The binder covered a largely hydrophobic surface on a Nocardioides protein of the WXG100 family (proteins of about 100 residues with a WXG motif), formed by helical stretches and the short loop between them. All structures here were computed, and each effect reflects how a prediction model rated the interface, with nothing measured.

Target sequence: MSNSMQGMDTDQGREVGQNMGSQAGQVAGMVSSISAMIQGLKWTGSDRETFESDWSGSFAPQANNASQTLEEQGRTLVWHADRQDAASS

Starting design, an 88-residue minibinder: MIFRKFLKKIFKIIRKAIKSASKGGYTAEEEKEIEEAIEELEEEVENEAEQADDADDREQAAKMLVLARKFKQFVERLKNAEVYLEKL

Structure prediction before any mutation:
């Protein structure tokens, strides 16, 4: 309840939150694009196997988690903006 | 293990971008790390091209350069998101 955004109006807060959602989508899209580009490399051997293991087993999940965090924080900011508008009406 | 080193640095930067978003910004040192990782990627691609002795190896080097540009875009998008988080 006391999670007010001092110094940010609701229009600005809503815009920031919506842009965070857009950035989250772009991050997730880059993970997919990078995965496809890795699969398209004509590259064999233990270096390829190590790289794919690190990417698919660690780095891609972490980037997708980052995308989810951005999306959640963006939704929270929009919710706060909507709540402040309702309180003002 | 050339690609492993550069990818580890890029993914460390991705993890730092998330932490910075939670605490309100990159340090100048973190920004320098991003730039160095990109330069290392470009250098690794050049090294692969120098060692290439047929058309398939040169094609692989070109694909790695495109991949490096995608990682550069990825870092830029995370940095843009950080600006929005600073307004929280």
């Amino acid at each position: 309840m006391s999670n007010s955004m001092q110094g940010m109006d609701t229009d600005q807060g809503r815009e920031v939150g919506q842009n965070m959602g857009s950035q989250a989508g772009q991050v997730a899209g880059m993970v997919s694009s990078i995965s496809a580009m890795i699969q398209g490399l004509k590259w064999t051997g233990s270096d390829r196997e190590t790289f794919e293991s690190d990417w698919s087993g660690s780095f891609a999940p972490q980037a997708n988690n980052a995308s989810q965090t951005l999306e959640e924080q963006g939704r929270t900011l929009v919710w706060h903006a909507d709540r402040q508008d309702a309180a003002s009406s | 293990m050339i690609f492993r080193k550069f990818l580890k640095k890029i993914f460390k930067i991705i993890r730092k971008a998330i932490k910075s978003a939670s605490k309100g910004g990159y340090t100048a040192e973190e920004e320098k790390e991003i730039e160095e990782a990109i330069e290392e990627l470009e250098e690794e691609v050049e090294n692969e091209a120098e060692q290439a002795d047929d058309a398939d190896d040169r094609e692989q080097a070109a694909k790695m350069l495109v991949l490096a540009r995608k990682f550069k875009q990825f870092v830029e998008r995370l940095k843009n998101a950080e600006v929005y988080l600073e307004k929280l």

At the start, binder helix 1 lay against the target's Trp43, Phe51, Trp55 and Phe59, while binder helix 3 ran from the target's loop at Lys42, past Met37, Ile34 and Met30, to Met20 and Leu70. Each mutant was made from and compared with the template, meaning the best design up to that point.

The first mutant was R4Y/L7F/L67K. In binder helix 1, Arg4 had no steady partner and Leu7 rested on target Phe51, while in helix 3, Leu67 lay against target Met37. Predicted binding was weaker, and the starting design remained the template. The mutant could not be placed reliably on the target, so its contacts were unknown. A lysine facing a hydrophobic methionine was a plausible cost, but the three changes could not be separated.

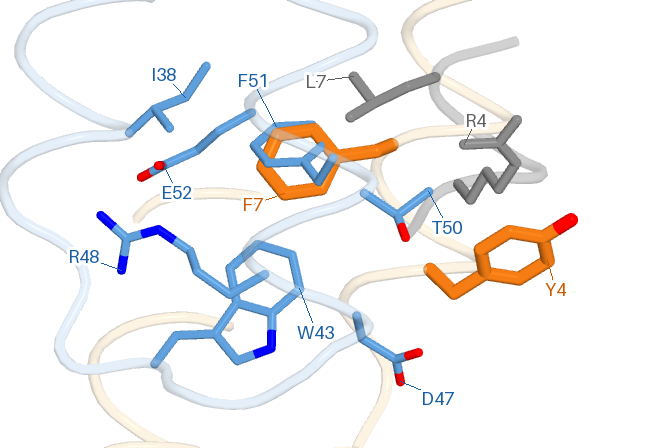
L7F and R4Y laid onto the template's pose near target Trp43, Asp47 and Phe51, with old side chains gray, new ones orange and target residues blue. Each close-up shows one of several predicted models, with close polar atoms joined by dashes; the text counts only contacts that most of the models share.

F3L/R4L/Q60M again replaced binder Arg4, along with Phe3, which touched target Trp43, and Gln60, which leaned on target Lys42 and hydrogen-bonded to its backbone. This mutant also came out weaker in predicted binding and was dropped. Its position on the target was uncertain. Losing the positive charge at binder position 4 or the amide at 60 may have mattered, though there were no contacts to confirm either.

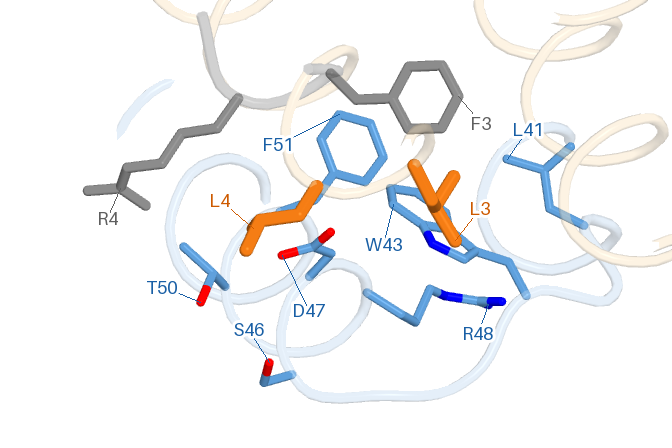
R4L and F3L laid onto the template's pose, near target Leu41, Trp43 and Asp47.

V66T altered a valine in binder helix 3 that sat against target Met37. Predicted binding was essentially unchanged, and the template stayed. Threonine kept the contact, although binder Leu78 parted from target Val27. Threonine has nearly the shape of valine, which probably let it fill the same place despite its hydroxyl.

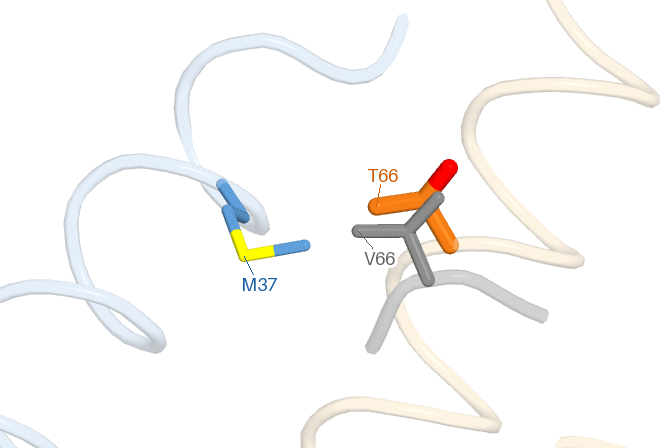
V66T beside target Met37.

In R4K/F11R/A81V, the binder residues replaced were the unpartnered Arg4, Phe11, which lay on target Trp55 and Phe59, and Ala81, which touched target Leu70. Predicted binding was stronger, and this became the template. Binder Arg11 stretched along target Thr50, Phe51 and Phe59 and formed a salt bridge with target Asp54, as did binder Arg15. Binder Val81 reached target Ala66 as well as Leu70, and binder Lys4 grazed target Asp47. The salt bridge from binder Asp56 to target Lys42 was lost. Arginine may have suited this aromatic patch with its acidic edge, offering both a long aliphatic stem and a charged tip, but no change was tested alone.

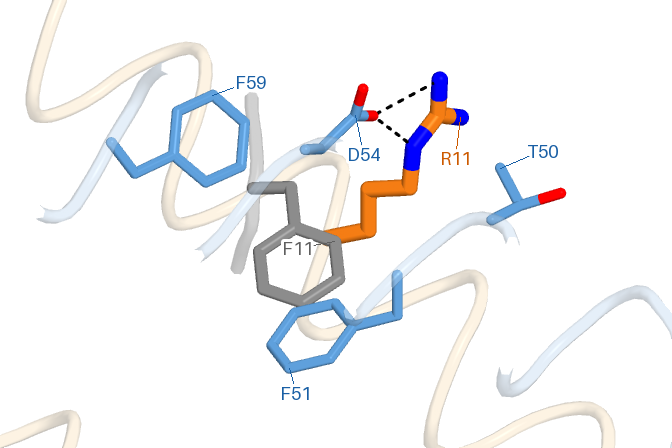
F11R among target Thr50, Phe51, Asp54 and Phe59, with the old binder laid onto the new pose.

A21L enlarged an alanine farther along binder helix 1 that had no steady contact with the target. The change strengthened predicted binding and was carried forward. The leucine reached target Ala66, while binder Gln60 lost its hold on target Lys42. The longer side chain probably closed a gap that alanine could not span, extending the hydrophobic interface.

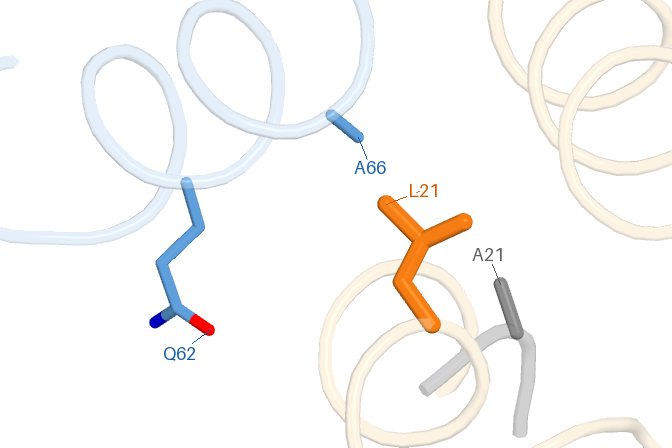
A21L near target Gln62 and Ala66.

F74A removed a ring from binder helix 3 that sat among target Met30, Val31, Ile34, Trp55 and Ala63. Predicted binding became much weaker, so the phenylalanine stayed. No reliable arrangement of the complex emerged. The ring had bridged both sides of the target's hydrophobic groove, and a lone methyl group presumably left that space empty.

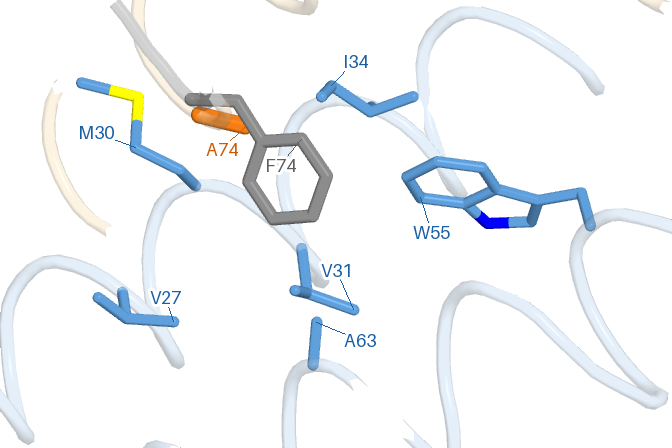
F74A amid target Met30, Val31, Ile34, Trp55 and Ala63.

S22V replaced a serine in binder helix 1, next to Leu21, that had no regular partner on the target. The result was stronger predicted binding and a new template. The valine settled against target Gln62, and binder Val81 picked up contacts with target Val27 and Ala66, though binder Phe3 left target Trp43. Valine's methyl groups may have covered the aliphatic part of the glutamine better than serine could.

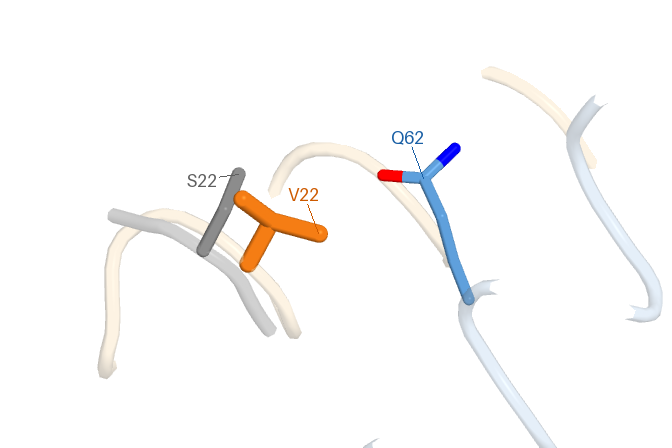
S22V beside target Gln62.

F74L/L88Q changed binder Phe74, in its pocket around target Ile34 and Trp55, and the binder's terminal Leu88, which touched target Gln73. Predicted binding was far weaker, and neither change was kept. Binder Leu74 still occupied the pocket, adding target Val27 and Phe59 but losing Ala63, while binder Gln88 only brushed target Ser4 and Gln73. Leucine may have filled the pocket less well than a flat ring, but this mutant alone could not apportion the loss.

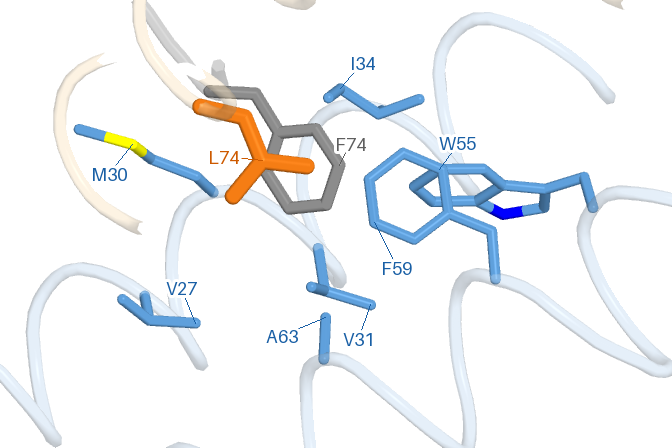
F74L with target Val27, Met30, Ile34, Trp55, Phe59 and Ala63.

I10V shortened an isoleucine in binder helix 1 that rested on target Phe51. It made no appreciable difference to predicted binding, and the template kept isoleucine. Valine touched the same ring, suggesting that the extra carbon contributed little.

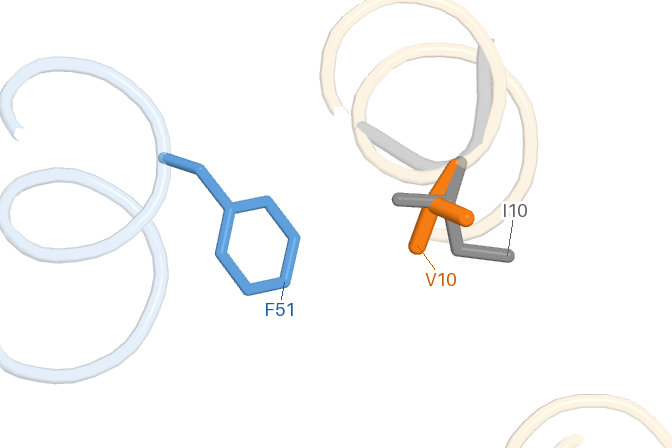
I10V beside target Phe51.

K63Q/F74Y/R77Q fell entirely within binder helix 3. There Lys63 had no steady contact, Phe74 filled the hydrophobic pocket, and Arg77 lay across target Gln26 and Met30, hydrogen-bonding to the former. The mutant was predicted to bind much more weakly and was set aside. Binder Tyr74 hydrogen-bonded to target Ser33 and kept Met30 and Ile34, but no longer reached Val31, Trp55 or Ala63. Binder Gln77 only skimmed target Gln23 and Gln26, whereas binder Gln63 met target Leu41 and bonded to the backbone of target Lys42. The tyrosine's hydroxyl may have drawn the ring out of the pocket toward a polar partner, although the other changes could have shared the blame.

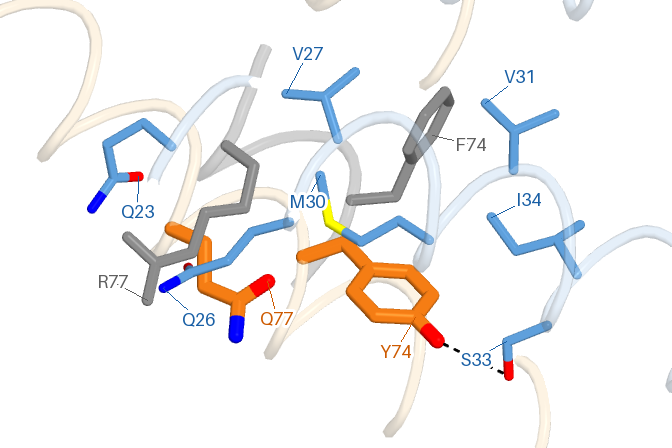
F74Y and R77Q near target Gln23, Gln26, Met30, Ser33 and Ile34.

F74L was then made by itself, replacing the binder ring that spanned target Met30, Val31, Ile34, Trp55 and Ala63. Predicted binding weakened, and the template stood. Leucine again exchanged target Ala63 for Val27 and Phe59, and several contacts of binder helix 1 shifted. Touching more residues evidently did not make up for the ring, perhaps because the fit was looser. The drop was smaller than with F74L/L88Q, implying that L88Q had added a cost.

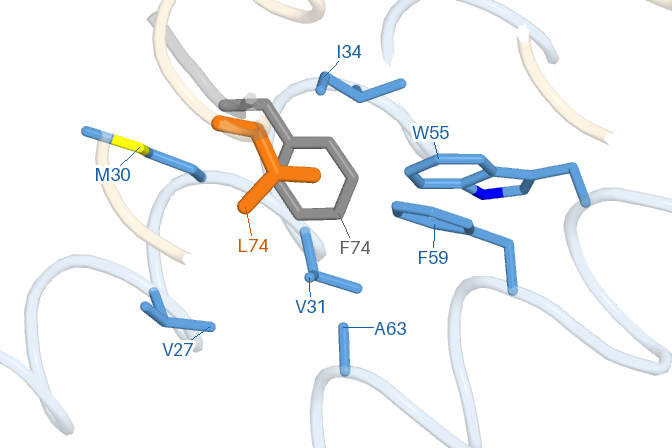
F74L surrounded by target Val27, Met30, Val31, Ile34, Trp55 and Phe59.

M64R/F74L paired the same pocket change with one at binder Met64, which at this stage lay against target Trp43. Much weaker predicted binding followed, and both were discarded. Binder Arg64 made only glancing contact with target Leu41, binder Leu74 touched target Met30, Ile34, Trp55 and Phe59, and binder Arg11 no longer lay along target Asp54. Since the loss exceeded that from F74L alone, a charge probably suited the hydrophobic residues of the target's loop less well than methionine had.

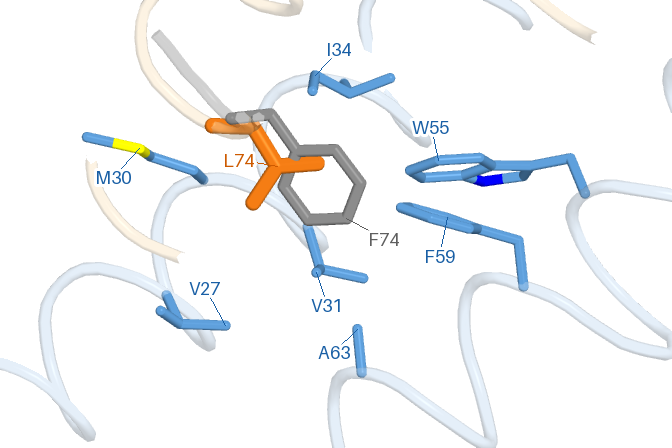
F74L near target Met30, Ile34, Trp55 and Phe59.

V66K/F71V replaced two hydrophobic residues of binder helix 3: Val66, against target Met37, and Phe71, against target Ile34, Phe51 and Trp55. Predicted binding was stronger, and both changes entered the template. Binder Lys66 scarcely reached target Met37, and binder Val71 had no steady target contact, so the local contacts did not explain the gain. Elsewhere, binder Phe3 returned to target Trp43, binder Ile14 met target Trp55, and binder Gln60 regained its bond to the backbone of target Lys42, while binder Val22 and Val81 lost contacts. Removing a bulky ring may have let the helices settle differently, but neither change was isolated.

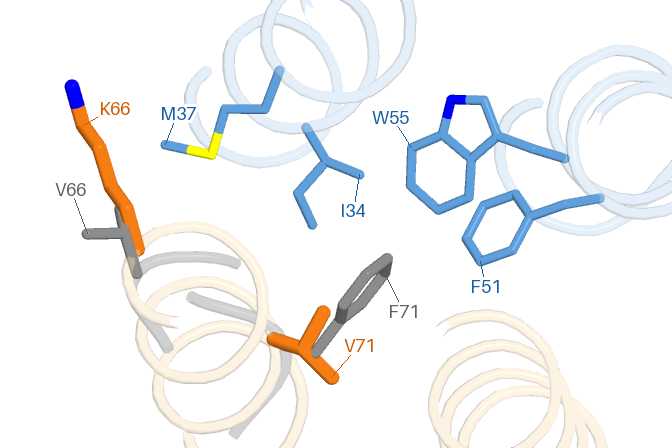
F71V and V66K with target Ile34, Met37, Phe51 and Trp55.

F74L was repeated on this template, where binder Phe74 still touched the same pocket residues. Here predicted binding was far weaker, and the change was rejected. Leucine kept target Met30, Val31, Ile34 and Trp55 but lost Ala63. Binder Leu21 also left target Ala66, and binder Asn80 and Tyr84 lost contacts with target Gln23. With the neighboring binder Phe71 gone, the interface may have depended more on the remaining ring.

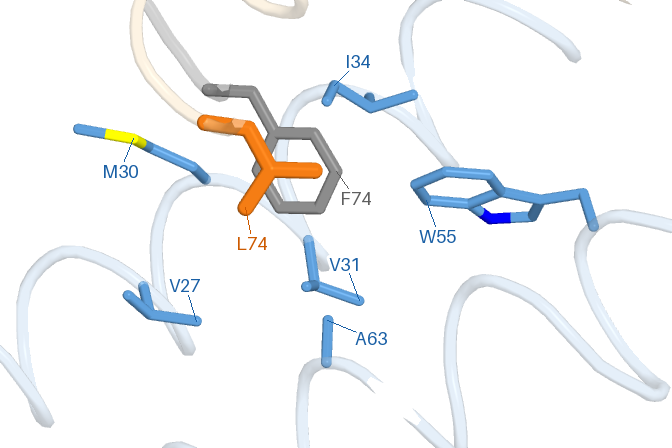
F74L among target Met30, Val31, Ile34, Trp55 and Ala63.

L7M/S20K changed two residues of binder helix 1: Leu7, which touched target Trp43, Arg48 and Phe51, and Ser20, which had no steady partner. Predicted binding held about level, so the template was retained. Methionine kept the leucine's contacts and added target Asp47, and the lysine found no lasting contact. One medium-sized hydrophobic side chain seemed to serve about as well as the other.

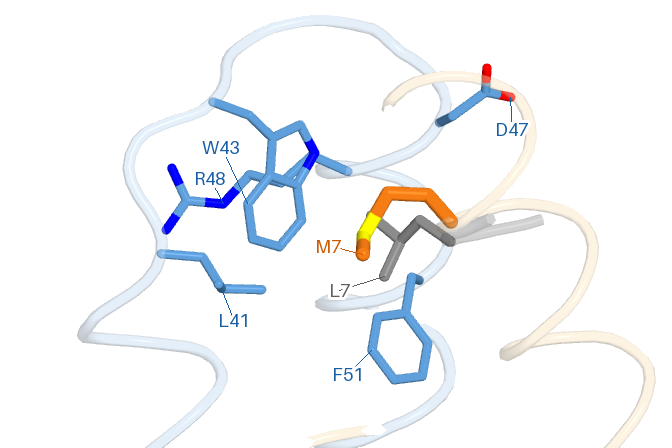
L7M near target Trp43, Asp47, Arg48 and Phe51.

F3I/L7M combined the same change at binder Leu7 with one at binder Phe3, a turn away, which also lay on target Trp43. This pair gave stronger predicted binding and became the template. Binder Ile3 touched target Leu41 as well as Trp43, and binder Met7 sat against target Trp43 and Phe51, while binder Met64 left the tryptophan. The neutral result of L7M/S20K hinted that the branched isoleucine helped by fitting the target's loop, though the two changes may have worked together.

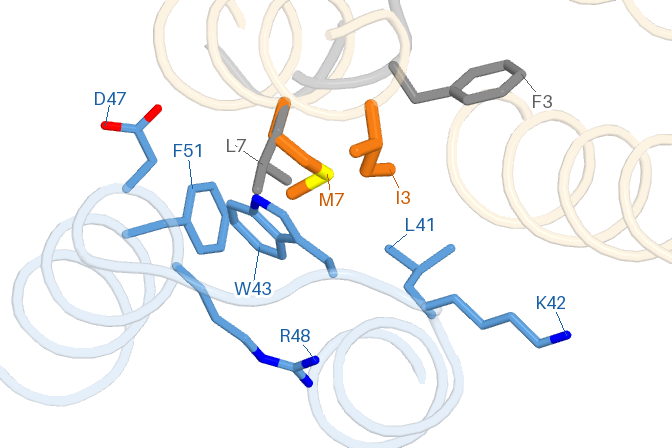
L7M and F3I near target Leu41, Trp43 and Phe51.

K70A/R77L removed two positive charges from binder helix 3. Binder Lys70 had lain along target Ser33, Ile34 and Met37, and binder Arg77 had covered target Gln26, Val27 and Met30 while hydrogen-bonding to target Gln23 and Gln26. Predicted binding was much the same, and the changes were not adopted. Alanine touched only target Met37, and leucine kept the arginine's packing without its hydrogen bonds. Those bonds may have been worth little in competition with water, or the effects of the two changes may have cancelled.

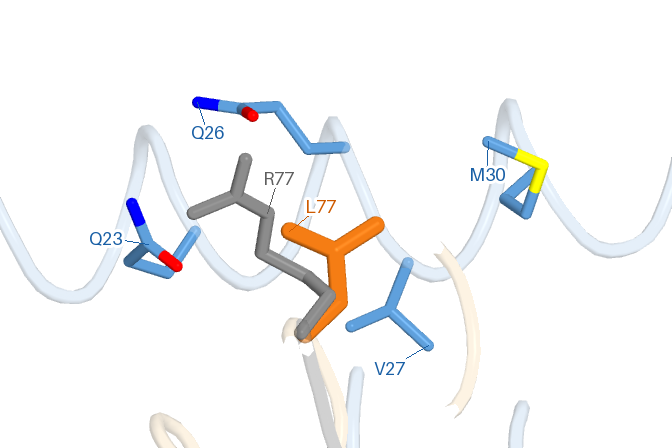
R77L beside target Gln23, Gln26, Val27 and Met30.

The best design overall was the template left by F3I/L7M. It differed from the start by F3I/R4K/L7M/F11R/A21L/S22V/V66K/F71V/A81V, and its predicted binding was far stronger, with a confidently modelled interface.

Final sequence: MIIKKFMKKIRKIIRKAIKSLVKGGYTAEEEKEIEEAIEELEEEVENEAEQADDADDREQAAKMLKLARKVKQFVERLKNVEVYLEKL

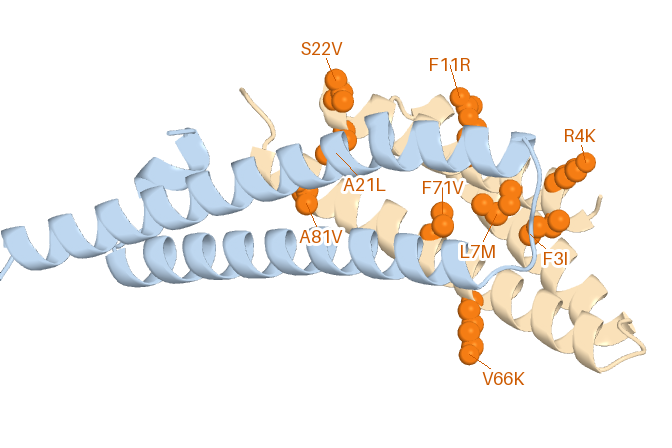
The whole final complex, with the target pale blue, the binder pale orange and the side chains that differ from the start as orange spheres.

Above all, the predictions favored a phenylalanine at binder position 74, seated among target Met30, Val31, Ile34, Trp55 and Ala63. Along binder helix 1, they favored aliphatic side chains at 21 and 22, near target Ala66 and Gln62, each supported by a single change. With support only from combined changes, they also favored isoleucine at 3 and methionine at 7 around target Trp43, arginine at 11 paired with target Asp54, valine at 81 against target Leu70, and a smaller residue at 71 alongside lysine at 66. Binder positions 10, 66, 70 and 77 appeared more tolerant. The clearest thing to avoid was shrinking the ring at 74. Tyrosine there, a positive charge at 64 or 67 facing hydrophobic target residues, loss of the charge at 4, and glutamine at 88 all appeared only in mutants with weaker predicted binding, though always alongside other changes.